Engineer: The target is the quinol monooxygenase YgiN from Actinomycetes.

Target sequence: MYSLYGFVTPAPGMRSELREVLLSLVAPSRAEPGNVEYHLHEEDDGRFFLYEVWRGDADFAAHMETPHMTGFARRAGDLIAGAPEAYHGRMISPPVSVRAPV

Starting minibinder: QRKRRILRAWILFLIEYYGEKIAGRVNDLSDEELDELIERVAPAALEIMKNKGIDVTLEEIKAEAREIYERRFR

This is the structural model for those sequences.
């Protein structure tokens, strides 16, 4: 599996708008066939980050080509300060099993 | 080849991001606007990759960004 932490800092005055835009990415990203995990976080000082897990790096590349991600990239020009930060890795611990409903 | 796929994915994101910041659009940039775009995109892409096991120069990243732009946005 391919995983990343992606960080974005809101531009001055854009914290609430950035939160809403980032929240809007969660459902369509989780609906992508290659997505394993997609979890948005807000830090106390207003920086946001996503913890993402994809079946493979090709699935992350496909994610970045989706209309919801290209649309975000264009809006991010007014919403975030500077470029995103990212840390990429191969997930070497197994995922936690989810107990199925009975 | 995995790391090159990730580099291209970030270049695509950064083209959209900086196209909005520079010109308010990504399509049909002038030659001057495209040159400015590439000068923003390439250093940012290099920083995101942190040169982790990819033997690419800044000039190679600029060439890749120009190729992606011409293919996707012209």
């Amino acid at each position: 599996m391919y995983s990343l932490y992606g960080f974005v800092t809101p531009a001055p005055g854009m914290r609430s708008e950035l939160r809403e835009v980032l929240l809007s990415l969660v459902a369509p990203s989780r609906a992508e066939p290659g997505n394993v995990e997609y979890h948005l976080h807000e830090e106390d000082d207003g920086r946001f980050f996503l913890y993402e897990v994809w079946r493979g790096d090709a699935d992350f590349a496909a994610h970045m080509e989706t209309p919801h991600m290209t649309g975000f990239a264009r809006r991010a020009g007014d919403l975030i300060a500077g470029a995103p930060e990212a840390y990429h890795g191969r997930m070497i611990s197994p995922p936690v099993s989810v107990r199925a409903p009975v | 080849q995995r790391k090159r796929r990730i580099l291209r994915a970030w270049i695509l994101f950064l083209i959209e991001y900086y196209g909005e910041k520079i010109a308010g659009r990504v399509n049909d940039l002038s030659d001057e606007e495209l040159d400015e775009l590439i000068e923003r995109v390439a250093p940012a892409a290099l920083e995101i990759m942190k040169n982790k096991g990819i033997d690419v120069t800044l000039e190679e990243i600029k060439a890749e960004a120009r190729e992606i732009y011409e293919r996707r946005f012209r």

All structures and binding changes discussed here are computed predictions, not laboratory measurements.

The first mutant is Y18F. Tyr18, in the binder's first helix, only grazes target Ala83. What happens without its hydroxyl?

Analyst: Computed binding goes down, so the starting design remains our reference, the best so far. Phe18 has no lasting contact with the target. Elsewhere, binder Lys52 meets target His88 while binder Lys50 leaves target Tyr87, but these shifts do not clearly explain the loss.

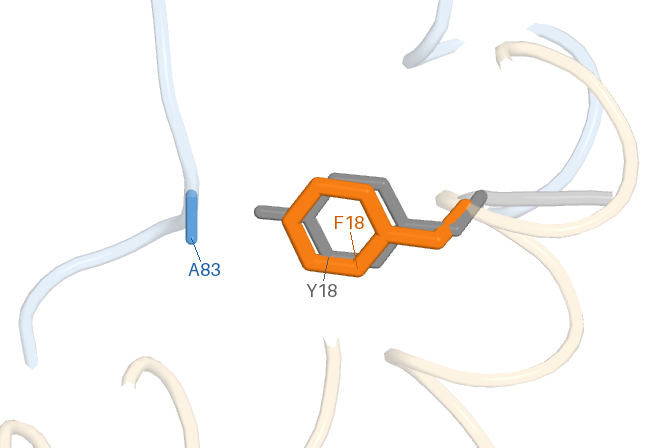
Y18F beside target Ala83, with the old side chain in gray, the new one in orange and the target in blue. Only one of the repeated predictions is pictured each time, with dashes for its possible hydrogen bonds; the text goes by what most predictions agree on, which may be fewer bonds.

Engineer: What about D28G+K52A+I68V? These binder positions lie in a loop, the second helix and the third helix, and none is in steady contact with the target.

Analyst: The combination is predicted to improve binding and becomes the reference. Ala52 rests against target His88, binder Asn51 replaces Lys50 against target Tyr87, and binder Ala9 reaches target Phe60. A small residue at 52 may let the second helix settle onto the target's strand, though no substitution can be credited alone.

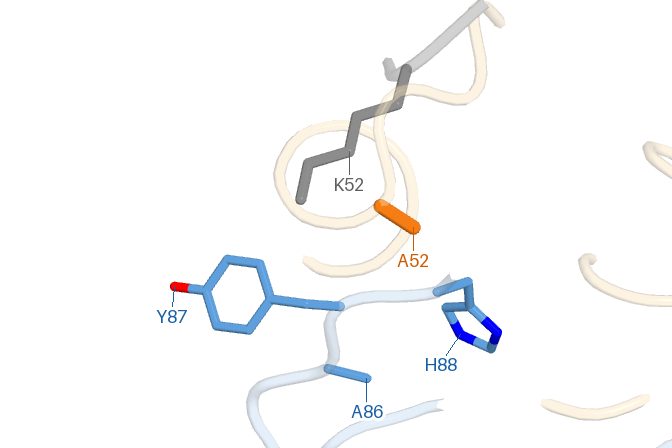
K52A near target Ala86, Tyr87 and His88, with the old binder laid onto the new pose.

Engineer: Binder Asn51 now lies against target Tyr87. How does N51Y fare?

Analyst: It is computed to be unfavorable, and Asn51 stays. Tyr51 touches the same target residue and finds no other partner, so the ring apparently adds bulk without a better fit.

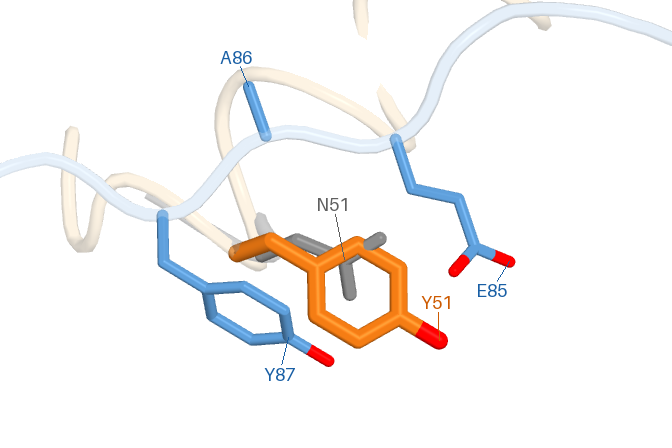
N51Y alongside target Glu85, Ala86 and Tyr87.

Engineer: Glu20, in the binder's first helix, leans on target Arg74. What does reversing its charge with E20K do?

Analyst: The substitution is predicted to be neutral and is not kept. Lys20 contacts target Gly77 and forms a salt bridge with target Asp78, while binder Ile6 loses target Phe60. The new contacts may simply offset the old ones.

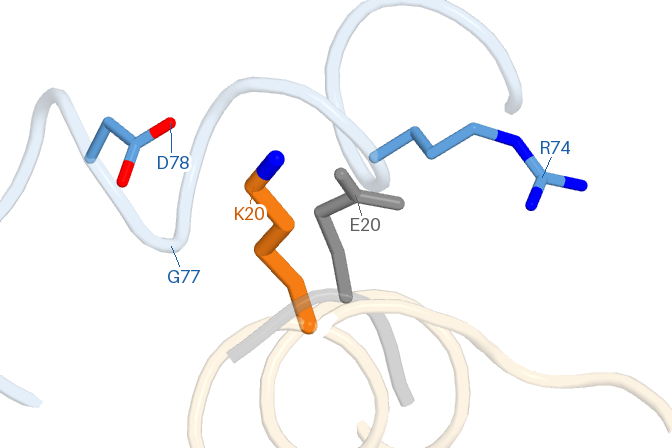
E20K with target Arg74, Gly77 and Asp78.

Engineer: And E20Q, which removes the charge from that same neighbor of target Arg74?

Analyst: Computed binding is about the same, so Glu20 remains. Gln20 shifts to target Gly77, and binder Ile6 again loses target Phe60. With negative, positive and uncharged residues faring alike, charge here seems to matter little in this background.

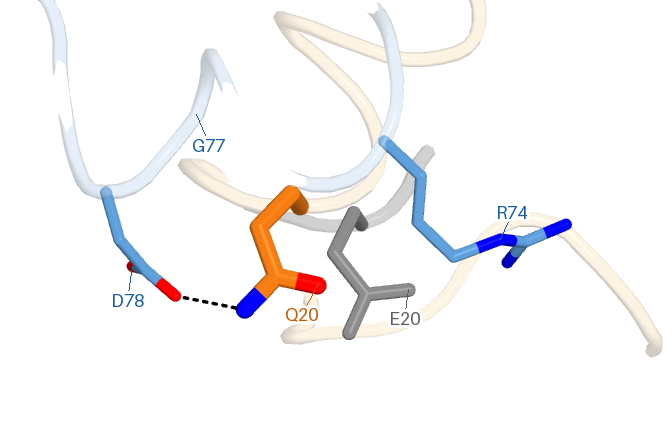
E20Q with target Arg74, Gly77 and Asp78.

Engineer: Arg72, in the binder's third helix, makes a salt bridge with target Glu65. What is the result of R72Y?

Analyst: It is predicted to impair binding, and Arg72 is retained. Tyr72 only brushes target Glu65, and binder Ile6 slips off target Phe60. The likely cost is the salt bridge, which an uncharged ring cannot supply.

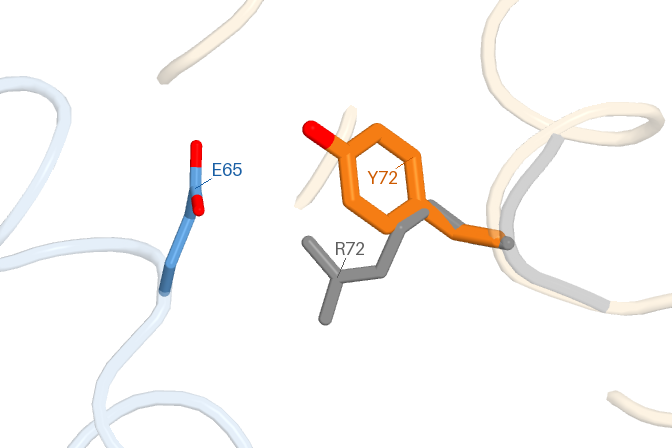
R72Y next to target Glu65.

Engineer: Leu14, in the binder's first helix, has a glancing contact with target Ala83. How about L14N?

Analyst: Predicted binding hardly changes, and the reference stands. Asn14 has no stable target partner, and binder Ile6 parts from target Phe60. Binder Tyr17 and Lys21 also lose their hydrogen bonds to the backbones of target Gly82 and Gly77, which suggests those bonds contribute little.

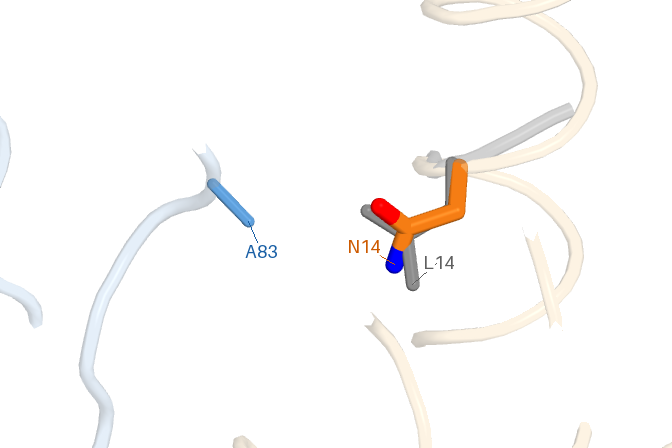
L14N near target Ala83.

Engineer: Next is I6T+Y17F+A52E. In the first helix, binder Ile6 touches target Tyr2, Asp57 and Phe60, while binder Tyr17 covers target Ala76, Gly77 and Ile80 and hydrogen-bonds to the Gly82 backbone. Binder Ala52 sits against target His88. What happens?

Analyst: This mutant is predicted to be deleterious and is dropped. Thr6 scarcely reaches target Tyr2 and Asp57. Phe17 lies over target Ala76, Gly77, Gly82 and Ala83 without the hydrogen bond, and Glu52 keeps target His88 while hydrogen-bonding to target Tyr2. Weaker hydrophobic packing at position 6 is a plausible cause, but the effects cannot be separated.

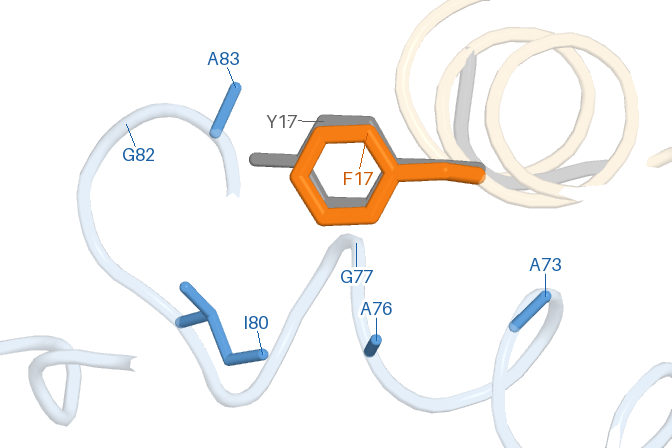
Y17F among target Ala73, Ala76, Gly77, Ile80, Gly82 and Ala83.

Engineer: What of I6V+F13L+R72K? Binder Ile6 has those same partners, and binder Arg72 pairs with target Glu65. Phe13, in the binder's first helix, nestles among target Met64, Phe72, Ala73 and Pro84.

Analyst: Computed binding goes down sharply, so none is carried forward. Lys72 preserves the salt bridge, but Val6 retains only target Tyr2 and Leu13 only target Met64. The smaller side chains probably leave the hydrophobic surface underfilled, although no single substitution is isolated.

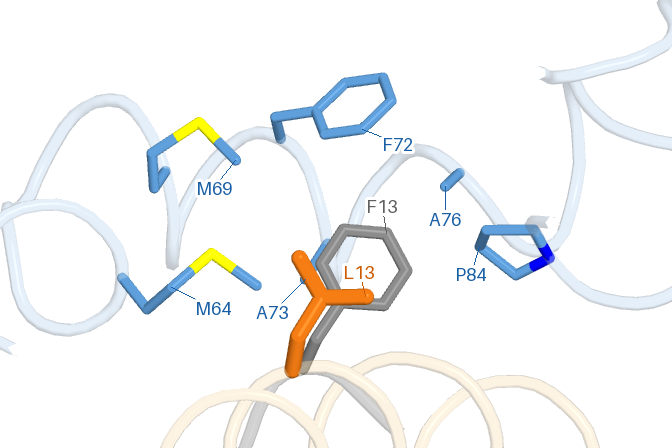
F13L amid target Met64, Met69, Phe72, Ala73, Ala76 and Pro84.

Engineer: W10L+F13Y+E16W changes that phenylalanine and residues on either side along the helix. Binder Trp10 contacts target Phe60, Met64, Pro84, Ala86 and His88, hydrogen-bonding to the histidine. Binder Glu16 touches target Thr70, Ala73 and Arg74, with a salt bridge to the arginine. What is predicted?

Analyst: The mutant is predicted to impair binding severely and is discarded. The binder cannot be placed reliably on the target, so its new contacts are unknown. Losing the tryptophan while enlarging positions 13 and 16 may spoil the fit of this whole helical face.

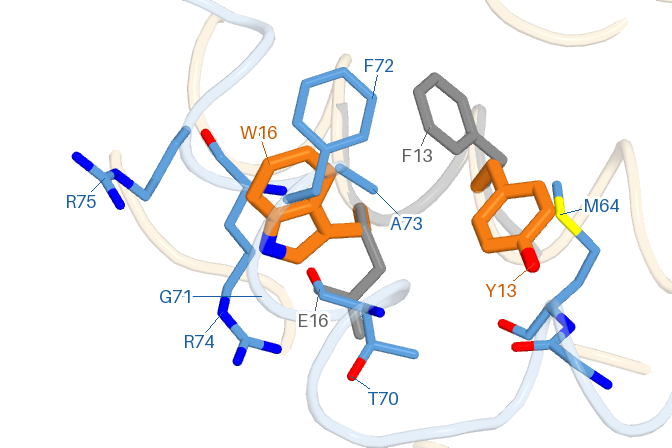
F13Y and E16W laid onto the earlier design's pose, near target residues including Met64, Thr70, Phe72, Ala73 and Arg74.

Engineer: Arg2, at the start of the binder's first helix, touches target Asp57. Does R2K matter?

Analyst: It is computed to be neutral, and Arg2 stays. Lys2 keeps target Asp57 and adds target Tyr2, while binder Glu20 leaves target Arg74. One long, positive side chain seems to serve as well as the other.

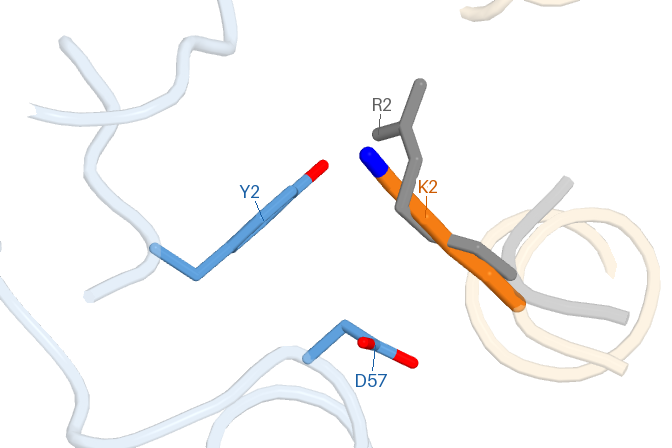
R2K beside target Tyr2 and Asp57.

Engineer: What about W10V alone? Binder Trp10 reaches from Phe60 and Met64 on a target helix across to Pro84, Ala86 and His88.

Analyst: It is computed to be strongly unfavorable, so Trp10 is kept. Val10 makes no persistent target contact. Binder Tyr17 picks up target Pro84, but binder Ile6 loses target Phe60. This single substitution points to the tryptophan as an anchor: valine presumably cannot span that surface, and its side chain offers no hydrogen bond.

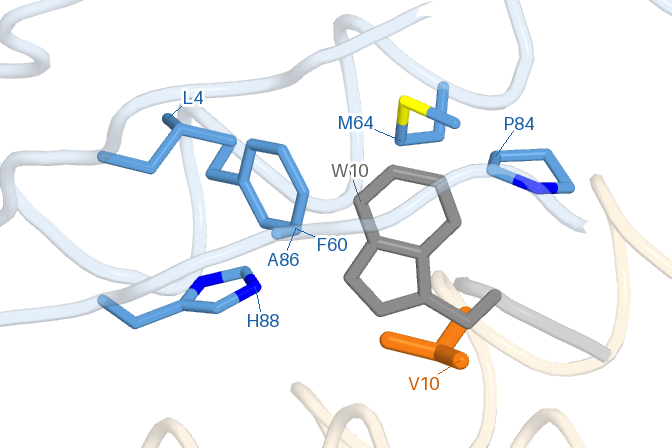
W10V with target Leu4, Phe60, Met64, Pro84, Ala86 and His88.

Engineer: Binder Glu16 lies along target Thr70 and Ala73 and forms its salt bridge with target Arg74. How does E16L fare?

Analyst: Computed binding goes up, and this mutant becomes the reference. Leu16 keeps the same neighbors, while binder Glu20 takes over the salt bridge to target Arg74. Binder Lys21 loses its hydrogen bond to target Gly77. The threonine, alanine and arginine stem offer a largely nonpolar surface, where leucine may avoid the cost of stripping water from a carboxylate.

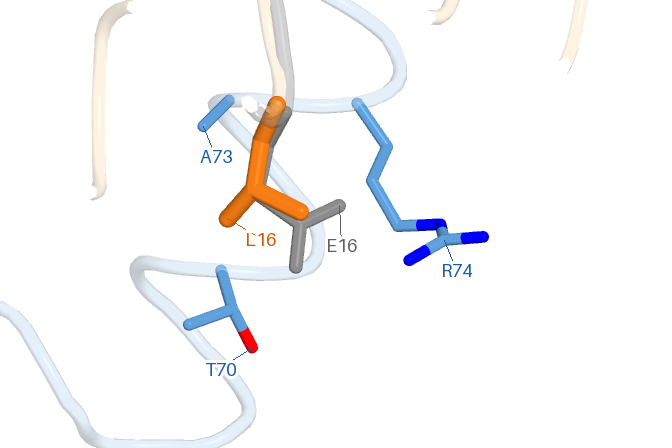
E16L against target Thr70, Ala73 and Arg74.

Engineer: L16R+Y17M+E20M replaces that leucine and binder Glu20, the new salt-bridge partner of target Arg74. It also replaces binder Tyr17, which covers target Ala76, Gly77, Ile80 and Gly82 and bonds to the Gly82 backbone. What follows?

Analyst: Together they are predicted to be beneficial, and all three enter the reference. Arg16 keeps target Thr70, Ala73 and Arg74, despite the nearby like charge, and forms a salt bridge with target Glu65. Met17 lies on target Ala76, Gly77 and Ile80, with a hydrogen bond between its backbone and that of target Ala73. Met20 rests on target Arg74, and binder Phe13 gains target Ala76. Flexible side chains may follow this target helix more closely, but the gain belongs to the set.

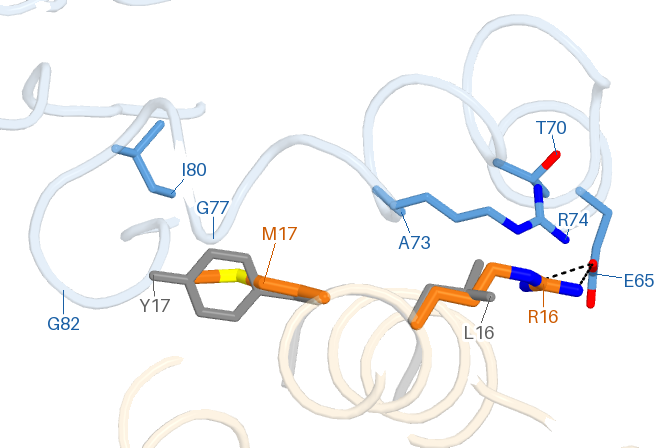
Y17M and L16R with target Glu65, Thr70, Ala73, Arg74, Gly77, Ile80 and Gly82.

Engineer: Back in the second helix, binder Ala52 touches target His88. What does A52N do?

Analyst: Predicted binding stays level, and Ala52 remains. Asn52 hydrogen-bonds to the backbones of target Ala86 and His88 and contacts target Tyr87 and His88. However, binder Ile6 loses target Asp57 and Phe60, and binder Ala9 loses target Ala61, so gains on one helix may cancel losses on the other.

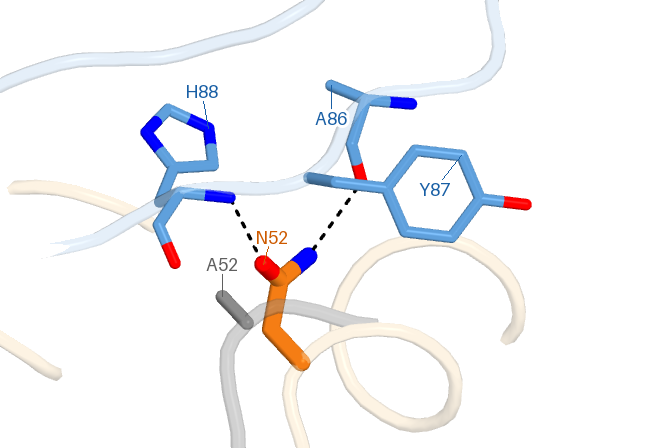
A52N alongside target Ala86, Tyr87 and His88.

Engineer: Binder Arg16 pairs with target Glu65 and lies over target Thr70, Ala73 and Arg74. What about R16Q?

Analyst: It is predicted to be neutral, leaving Arg16 in place. Gln16 keeps target Thr70 and Ala73 and hydrogen-bonds to target Arg74. The salt bridge appears dispensable, perhaps because the new bond and relief from like-charge repulsion compensate for it.

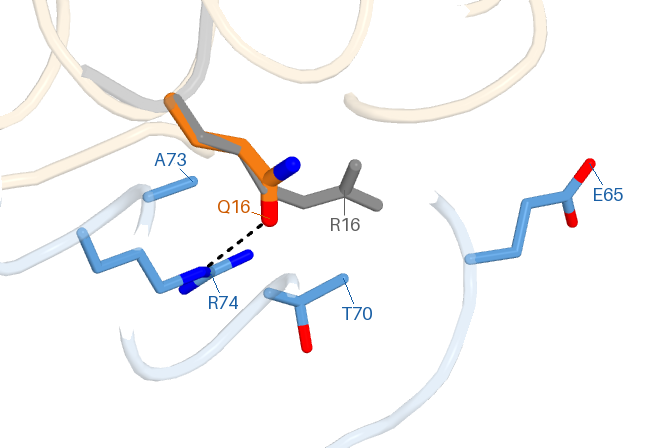
R16Q with target Glu65, Thr70, Ala73 and Arg74.

Engineer: Binder Arg2 still touches target Asp57. How does R2K fare in this reference?

Analyst: Computed binding is again essentially unchanged, and the substitution is not adopted. Lys2 holds the same contact, consistent with either positive residue suiting this acidic neighbor.

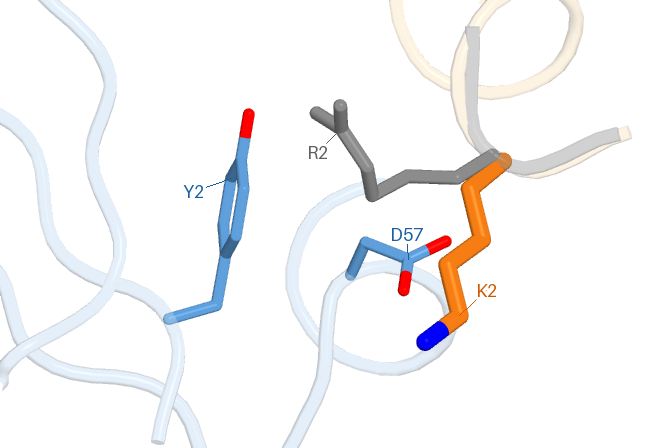
R2K next to target Asp57.

Engineer: Consider R16Q+M17Y+M20H. Binder Arg16 bridges to target Glu65, binder Met17 covers target Ala76, Gly77 and Ile80, and binder Met20 meets target Arg74. What is the outcome?

Analyst: The mutant is computed to be unfavorable, and the reference holds. Gln16 lies along target Thr70, Ala73 and Arg74. Tyr17 hydrogen-bonds to the backbones of target Ile80 and Gly82, and His20 to target Asp78. Yet the backbone bond to target Ala73 disappears, and binder Phe13 loses target Ala76. Since R16Q alone is neutral, positions 17 and 20 are the likelier causes, possibly through looser seating of the helix.

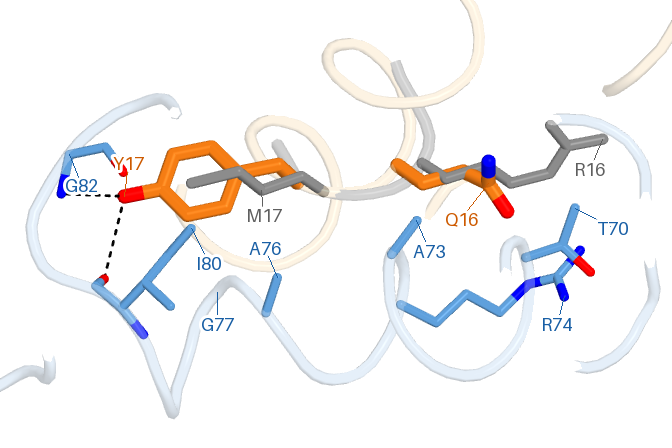
M17Y and R16Q with target Thr70, Ala73, Arg74, Ala76, Gly77, Ile80 and Gly82.

Engineer: And M17F+M20E+A63R? The binder's methionines have those same partners, while Ala63, in its third helix, has no steady target contact.

Analyst: This set is predicted to impair binding and is left out. Phe17 touches target Ala76, Gly77, Ile80 and Pro84, Glu20 forms a salt bridge with target Arg74, and Arg63 finds no lasting target partner. Again the backbone bond to target Ala73 is gone, and binder Phe13 loses target Ala76. A rigid ring at 17 may fit less well than methionine, though that change is never made alone.

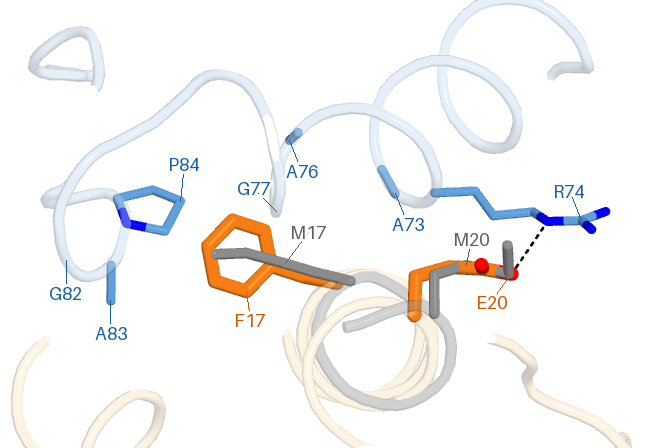
M17F and M20E near target residues including Ala73, Arg74, Ala76, Gly77 and Pro84.

Engineer: Which design is best overall?

Analyst: It is the reference reached with L16R+Y17M+E20M, which carries E16R+Y17M+E20M+D28G+K52A+I68V relative to the start. Its predicted binding is far better than the starting design's, and its interface is modelled with confidence.

Final sequence: QRKRRILRAWILFLIRMYGMKIAGRVNGLSDEELDELIERVAPAALEIMKNAGIDVTLEEIKAEAREVYERRFR

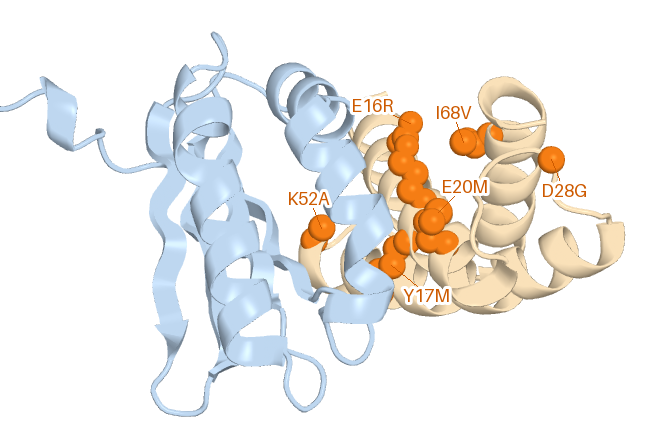
The whole final complex, with the target in pale blue, the binder in pale orange and the side chains that differ from the start as orange spheres.

Engineer: What does this target want from a binder?

Analyst: The predictions favor a helix that fills the hydrophobic surface around target Phe60, Met64, Phe72 and Pro84. The clearest requirement is binder Trp10, with its broad ring and hydrogen bond to target His88. Binder Ile6 and Phe13 appear to complete that core, although their evidence comes from combined substitutions.

Along the target stretch from Thr70 to Ile80, the favored binder set is Arg16, Met17 and Met20. At position 16, leucine is predicted to outperform glutamate, and glutamine to match arginine. At the edges, the predictions favor a positive residue at binder position 72 facing target Glu65, and accept arginine or lysine at binder position 2 and alanine or asparagine at 52.

In the binder, they argue against shrinking the core side chains, placing tyrosine at 51 or 72, or removing the Tyr18 hydroxyl, and more tentatively against a ring at 17. Added hydrogen bonds and salt bridges do not reliably raise computed binding, so avoid gaining them at the expense of close packing along the first helix.